Q: Two sequences set the scene. The target is the HTH gntR-type domain-containing protein from Microvirga aerophila, possibly one domain of it: MINLPYTPHHLIPPEYVEAQRRLYEKFVLAGPHVIFTIPEVTAELGIPKHQVRFAFNYLHSHGLIMDDGKAGNAIAWRLKQ
The starting binder is a nanobody: QVQLVESGGGLVQAEGSLRLSCLVSGDADLNNNPGWYRQAPGKQREFVARIGSRGRIDYADSVRGRFTISKDNSKKTLYLQMGSLQPEDTAVYYCRLLIGYAYWGQGTQVTVSS

A model of the two together, with the target as the first chain:
Amino acid sequence: MINLPYTPHHLIPPEYVEAQRRLYEKFVLAGPHVIFTIPEVTAELGIPKHQVRFAFNYLHSHGLIMDDGKAGNAIAWRLKQ
Amino acid sequence: QVQLVESGGGLVQAEGSLRLSCLVSGDADLNNNPGWYRQAPGKQREFVARIGSRGRIDYADSVRGRFTISKDNSKKTLYLQMGSLQPEDTAVYYCRLLIGYAYWGQGTQVTVSS
Repeated sequence: MINLPYTPHHLIPPEYVEAQRRLYEKFVLAGPHVIFTIPEVTAELGIPKHQVRFAFNYLHSHGLIMDDGKAGNAIAWRLKQ
Repeated sequence: QVQLVESGGGLVQAEGSLRLSCLVSGDADLNNNPGWYRQAPGKQREFVARIGSRGRIDYADSVRGRFTISKDNSKKTLYLQMGSLQPEDTAVYYCRLLIGYAYWGQGTQVTVSS
């Protein structure tokens, strides 16, 4: 289990915090050279799309992932080194 | 429909070379983060190499300097040139496109004997 490198806001529901943790773990285990998209992760993890989108936005706002171009119509995201 | 067909796998001696090809057919092109992954028996599928939409090329640390990914857009073909092959490179190699969702080929077996 890999924990978030920040303390989530206390008002964020537990399922959204867990989605962030799972997403972060996925990026870390894959390494900075692998990209992911919101649709791909939603389908793979079986988490509601709005939780997945929130998780991507939160990791991005904390400087942990970055935009690496396009993957079809979706943003390609990767772990920021 | 999008189809990915890998070819070029086989049996090769250690320190040898192979070139894998992935032919993309259907309504898709190689601007969708084409890449290679591999899966050895009993292990999780792992990243090998990718060409990003902005042209950035990334390699797994274990293959950097030995493998080269390239593409030919006119032939809709992705390549993986594998050099200095070692037994630990033995795996099924998969071509992948990421078009929002991931699309995978059937895989091609690479076996490196000592």
Where on the target does it sit, and how firm is the evidence?

A: Every structure here is modelled and every effect on binding is a computed estimate; nothing has been measured. The modelled site on the target combines helix residues such as P39, E40 and A43, the loop from H33 to T37, and strand residues around D68 to A71. It offers greasy patches, exposed backbone, acids at E40 and D68, and a base at R78. The binder reaches it with all three CDRs and some framework.

Q: The first variant is Y59->F, in CDR2. What does the tyrosine do beforehand?

A: Binder Y59 only grazes the target's H33. The swap leaves predicted affinity essentially unchanged, so the working design stays as it is. F59 grazes H33 in the same way. The lost hydroxyl probably matters little because it has no clear partner on the target.

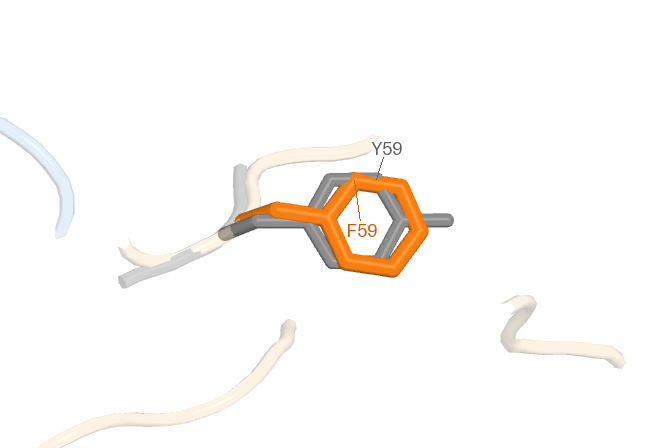
Close-up of Y59->F, with the old side chain in gray and the new one in orange; no target residue (blue) is close enough to be drawn. Throughout, dashed lines are the polar contacts of just the one model drawn; the text goes by what most predictions agree on, which may be fewer bonds.

Q: Next, D58->E, also in CDR2. What is at stake?

A: Binder D58 hydrogen-bonds to and packs against the target's H33, but sits near D68, another acid. The model sees no real difference in binding, and the swap isn't kept. E58 keeps both H33 contacts and adds a salt bridge with the target's R78. Elsewhere, binder R54 loses its salt bridge with D67 while binder R56 gains one with D68. These exchanges may roughly cancel.

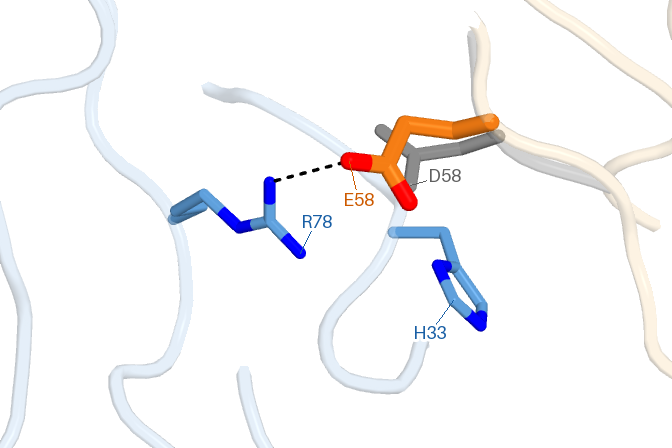
Close-up of D58->E beside the target's H33 and R78.

Q: Then N33->H, in CDR1?

A: Binder N33 packs against the target's I35, and its side chain hydrogen-bonds to the backbone of K70. The variant performs on a par with the working design in silico, which therefore stands. H33 of the binder keeps both contacts and also touches D68, A71 and A76, while binder D58 loses its hydrogen bond to the target's H33. Histidine is larger but still polar, which probably lets it fill the same role.

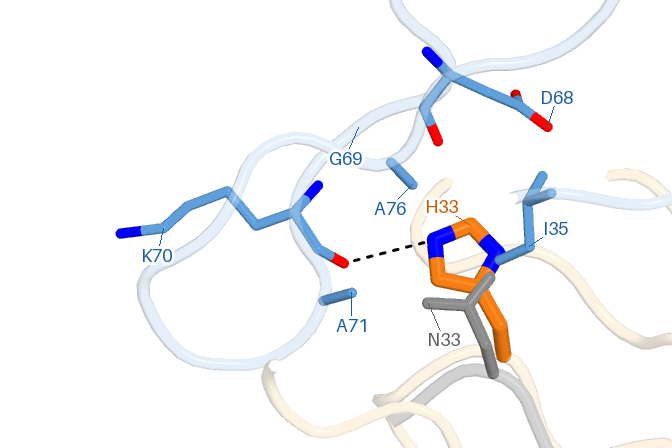
Close-up of N33->H among the target's I35, D68, G69, K70, A71 and A76.

Q: What about R50->K, in CDR2?

A: Binder R50 hydrogen-bonds to the backbone of the target's H33, packs on I35 and forms a salt bridge with D68. Predicted affinity barely moves, and the arginine stays. K50 keeps the backbone hydrogen bond and leans on H33, but gives up I35 and the salt bridge. Other contacts shift too, some gained and some lost, so the salt bridge may not be decisive.

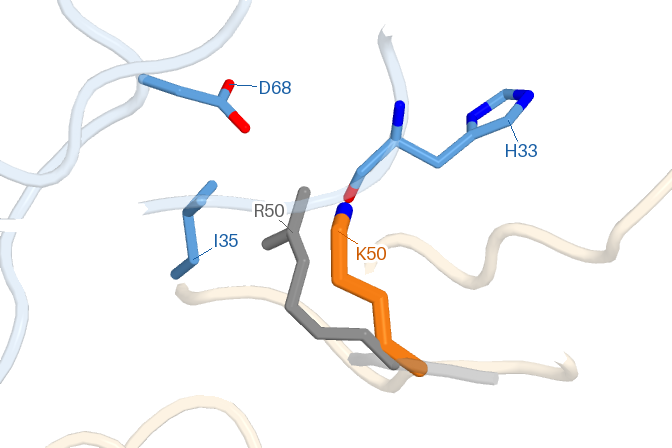
Close-up of R50->K with the target's H33, I35 and D68.

Q: Back to CDR1, with N33->V. The asparagine still packs on I35 and bonds to the backbone of K70. What follows?

A: The swap is predicted to destabilize the complex, and it is dropped. The model can't settle on a reliable placement for the variant, so its contacts can't be read. A likely factor is that valine's nonpolar side chain can't replace the hydrogen bond to K70.

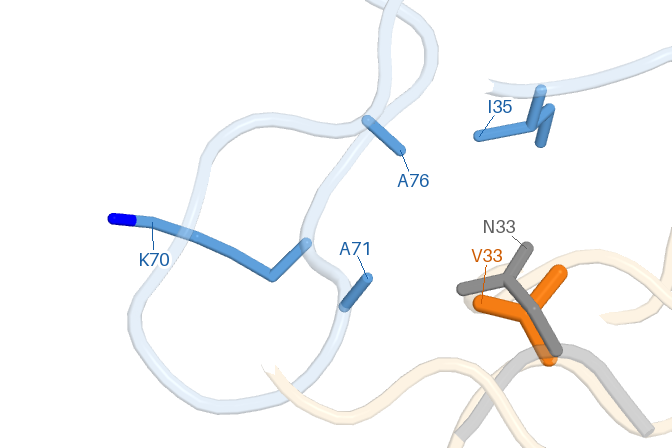
Close-up of N33->V near the target's I35, K70, A71 and A76.

Q: And N33->Q, at the same position with the same starting contacts?

A: This variant is about as likely to bind as the working design, by the model, so nothing changes. Q33 still packs on I35 and hydrogen-bonds to the backbone of both D68 and K70. Three CDR2 contacts vanish, though: those of S53 with K70, R54 with D67 and D58 with H33. Glutamine has the same amide group on a longer chain, which probably explains why it is tolerated.

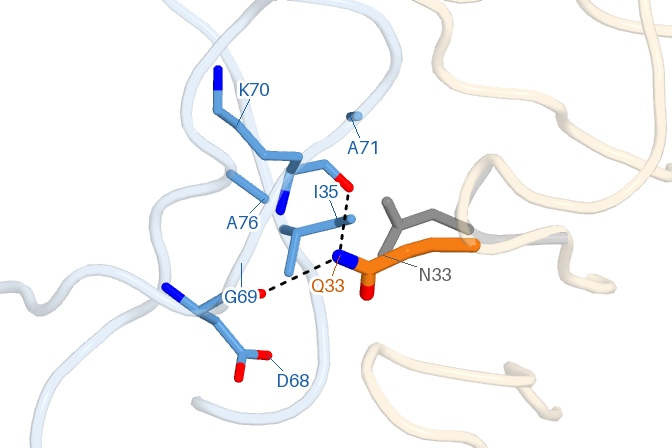
Close-up of N33->Q with the target's I35, D68, G69, K70, A71 and A76.

Q: Now S53->G, in CDR2. What does the serine contribute?

A: Its side chain hydrogen-bonds to the backbone of the target's K70. Without it, the variant underperforms in silico, and the serine is retained. The modelled placement is too uncertain to list new contacts. Glycine has no side chain with which to make that bond, which may account for the drop.

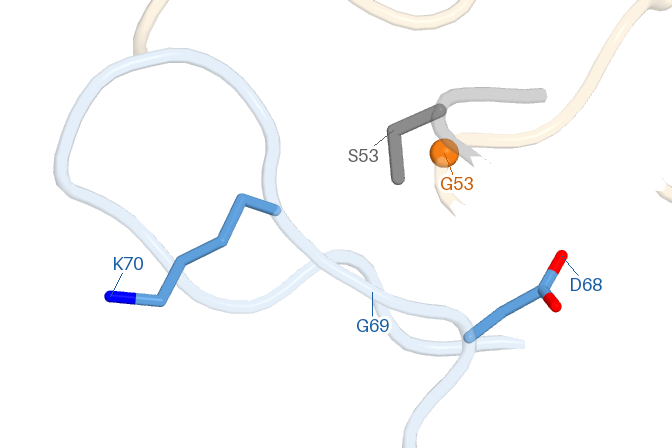
Close-up of S53->G beside the target's D68, G69 and K70.

Q: G100->N moves to CDR3. What is the glycine doing?

A: Through its backbone alone, binder G100 hydrogen-bonds to the target's T37 and pairs with the backbone of E40 and A71. The swap is predicted to stabilize the complex, so N100 joins the working design. All the backbone bonds persist, and the new side chain adds hydrogen bonds to the backbone of N73 and A74. That extra polar reach is the likeliest reason, although contacts around R50, D58 and R96 of the binder also rearrange.

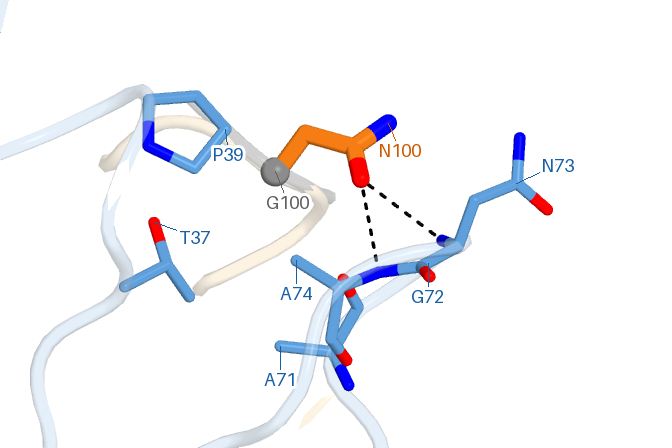
Close-up of G100->N with the target's T37, P39, A71, G72, N73 and A74.

Q: With N100 in place, the next variant is R50->M. What does the arginine touch now?

A: It still bonds to the backbone of the target's H33 and forms a salt bridge with D68, but it also lies near R78, a like charge. Predicted affinity stays level, so M50 is not adopted. The methionine packs on I35 instead. Greasy contact and relief from R78 may make up for the lost polar contacts.

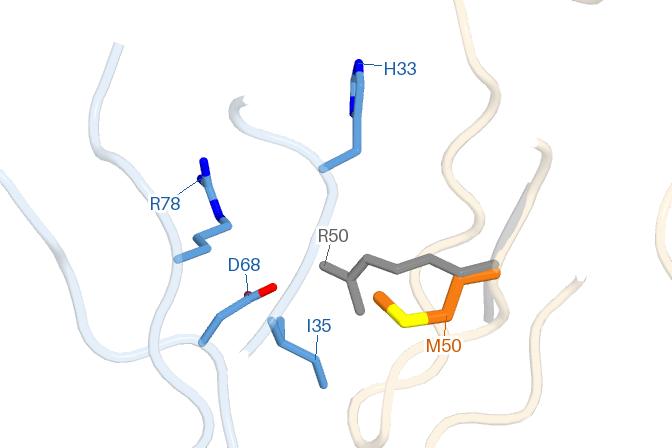
Close-up of R50->M near the target's H33, I35, D68 and R78.

Q: L98->Y, in CDR3: what surrounds the leucine?

A: Binder L98 nestles among the target's I35, F36, T37, E40 and A71. The variant is far less likely to bind, by the model, and is rejected. No trustworthy placement emerges for it. Tyrosine is bulkier and carries a hydroxyl, so it may not fit where leucine does.

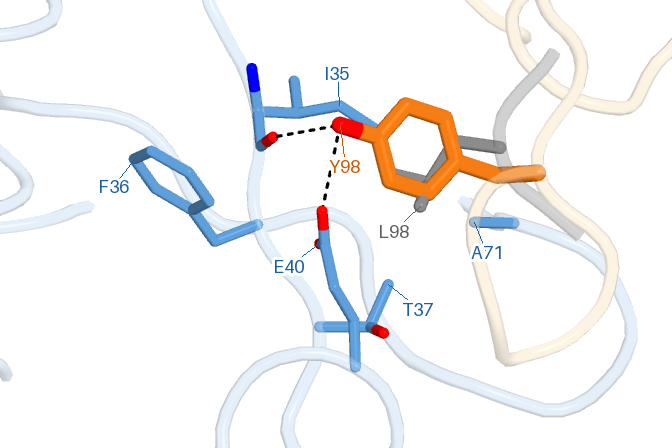
Close-up of L98->Y with the target's I35, F36, T37, E40 and A71.

Q: L98->F removes that hydroxyl but keeps the ring. How does it fare in the same surroundings?

A: Predicted affinity again falls steeply, and leucine remains. The placement is unreliable here too. Since phenylalanine is fully greasy, the hydroxyl can't be the whole problem; the size of the ring is a plausible obstacle.

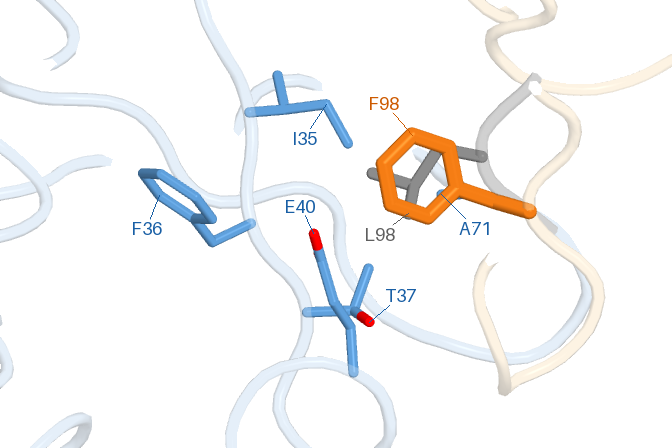
Close-up of L98->F with the target's I35, F36, T37, E40 and A71.

Q: And L98->Q, which has no ring and is closer to leucine in size?

A: It is predicted to destabilize the complex severely, so the working design keeps L98. Once more the model gives no dependable contacts. Here polarity is the likelier fault, since the amide would sit where leucine makes greasy contact.

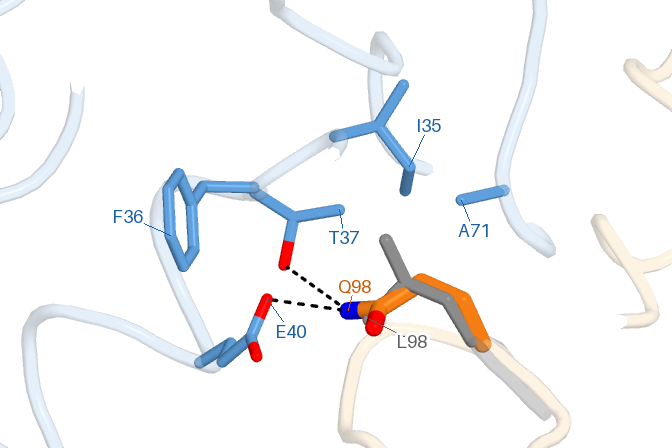
Close-up of L98->Q with the target's I35, F36, T37, E40 and A71.

Q: Position 53 returns with S53->Y. The serine still bonds to the backbone of K70. What does tyrosine do?

A: The variant outperforms the working design in silico, and Y53 is carried forward alongside N100. The listed hydrogen bond to K70 goes, and the ring packs on the target's G69, while binder R50 now also packs on H33. A broad aromatic surface over the glycine probably more than repays the lost bond.

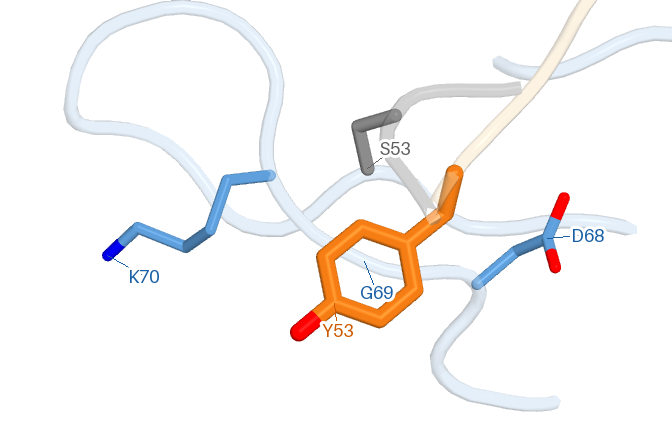
Close-up of S53->Y over the target's D68, G69 and K70.

Q: N33->E puts an acid where asparagine packs on I35 and bonds to the backbone of K70. The result?

A: Predicted affinity falls, and N33 stays. E33 keeps I35 but loses the bond to K70. Some neighbours gain contacts, including binder N32 with the backbone of G72, yet the balance is unfavourable. A negative charge near the target's D68 is a likely cost.

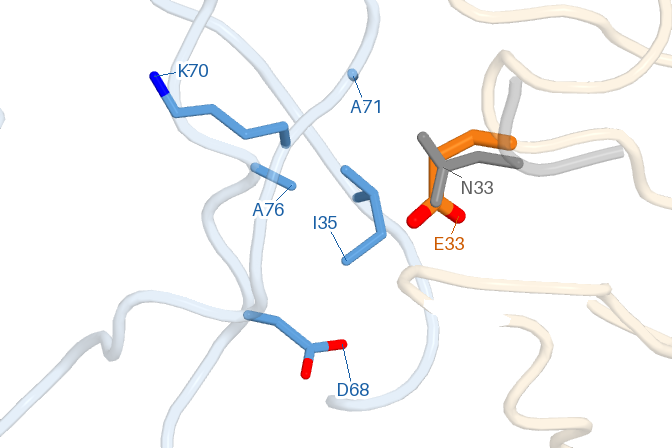
Close-up of N33->E with the target's I35, D68, K70, A71 and A76.

Q: I99->D, in CDR3, swaps a greasy side chain for a charged one. What does the isoleucine reach?

A: Very little: it just brushes the target's A71 and G72. The swap is predicted to stabilize the complex, so D99 joins N100 and Y53. Yet D99 makes only glancing contact with T37, A71 and G72, and two contacts elsewhere disappear, one from R50 and one from N100. The contacts don't explain the gain.

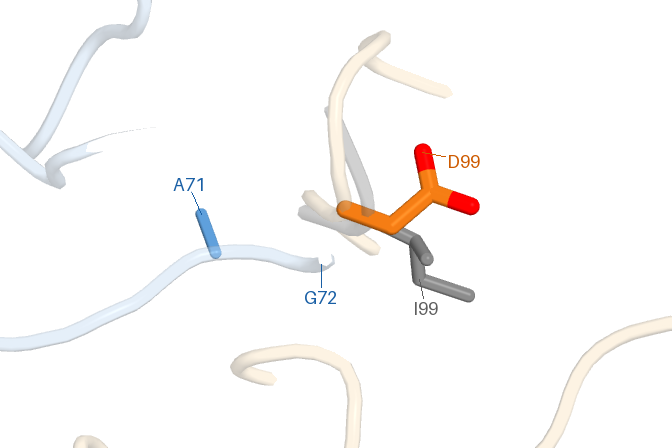
Close-up of I99->D near the target's A71 and G72.

Q: D29->S, in CDR1?

A: Binder D29 has no steady contact with the target. The model rates the two versions as equals, and D29 stays. S29 finds no steady contact either, so a neutral result is unsurprising.

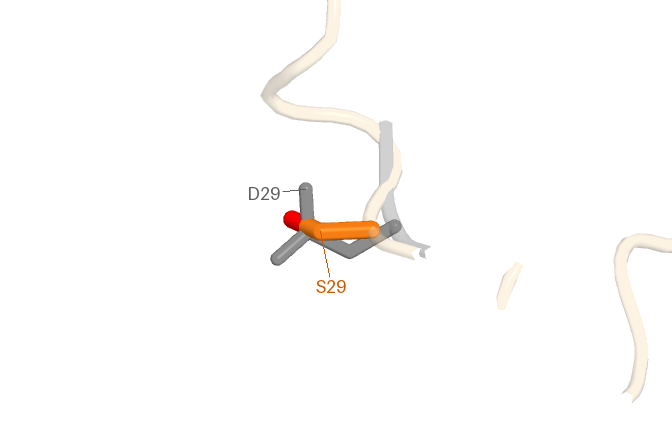
Close-up of D29->S, where no target residue is close enough to be drawn.

Q: And R50->Y, where the arginine bonds to the backbone of H33, packs on I35 and pairs with D68?

A: The variant is predicted to weaken binding drastically, and R50 remains. On paper Y50 looks well connected: it packs on I35 and hydrogen-bonds to D68 and R78, while binder D58 gains contacts with H33 and R78. The contacts therefore don't explain the loss. One possibility is that a rigid ring suits this spot less than the flexible chains of arginine, lysine or methionine.

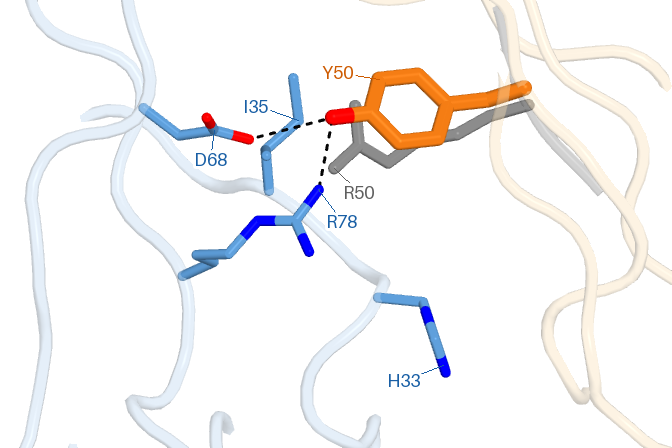
Close-up of R50->Y with the target's H33, I35, D68 and R78.

Q: Which design stands as the overall best?

A: The one carrying G100->N, S53->Y and I99->D. Its predicted affinity is far above the starting binder's, though the modelled interface is only moderately certain. The sequence is: QVQLVESGGGLVQAEGSLRLSCLVSGDADLNNNPGWYRQAPGKQREFVARIGYRGRIDYADSVRGRFTISKDNSKKTLYLQMGSLQPEDTAVYYCRLLDNYAYWGQGTQVTVSS

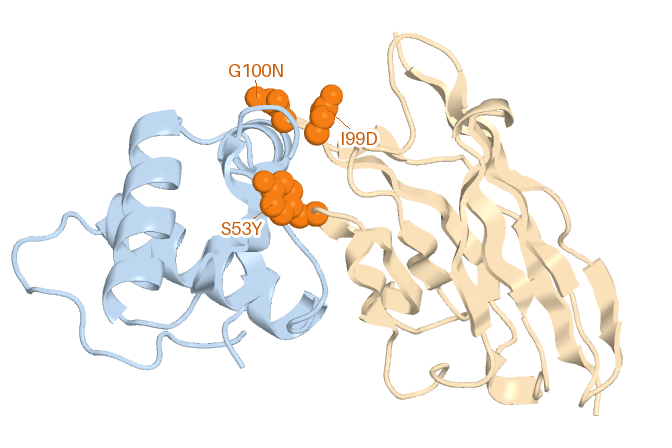
The whole final complex, with the target in pale blue, the binder in pale orange and the side chains that differ from the start as orange spheres.

Q: So what does this target want from a binder?

A: The predictions favor leucine at 98, set among I35, F36, T37, E40 and A71; avoid aromatic rings and glutamine there. Position 33 favors a neutral polar side chain that can bond to the backbone of K70: asparagine, histidine and glutamine hold up, valine and glutamate don't. Position 50 accepts arginine, lysine or methionine, so charge seems dispensable, but tyrosine is best avoided. At 53, tyrosine over G69 is favored over serine, and glycine is disfavored. At 100, asparagine adds a side-chain bond to the backbone near N73 while the binder's own backbone keeps bonding to the target. Aspartate at 99 is favored for reasons the contacts leave open. The single swaps tried at 29, 58 and 59 change little. Binder R96 pairs with E40, F47 packs on H33 and V34, and Y101 packs on P39 and A43, but none of these is varied, so their importance remains untested.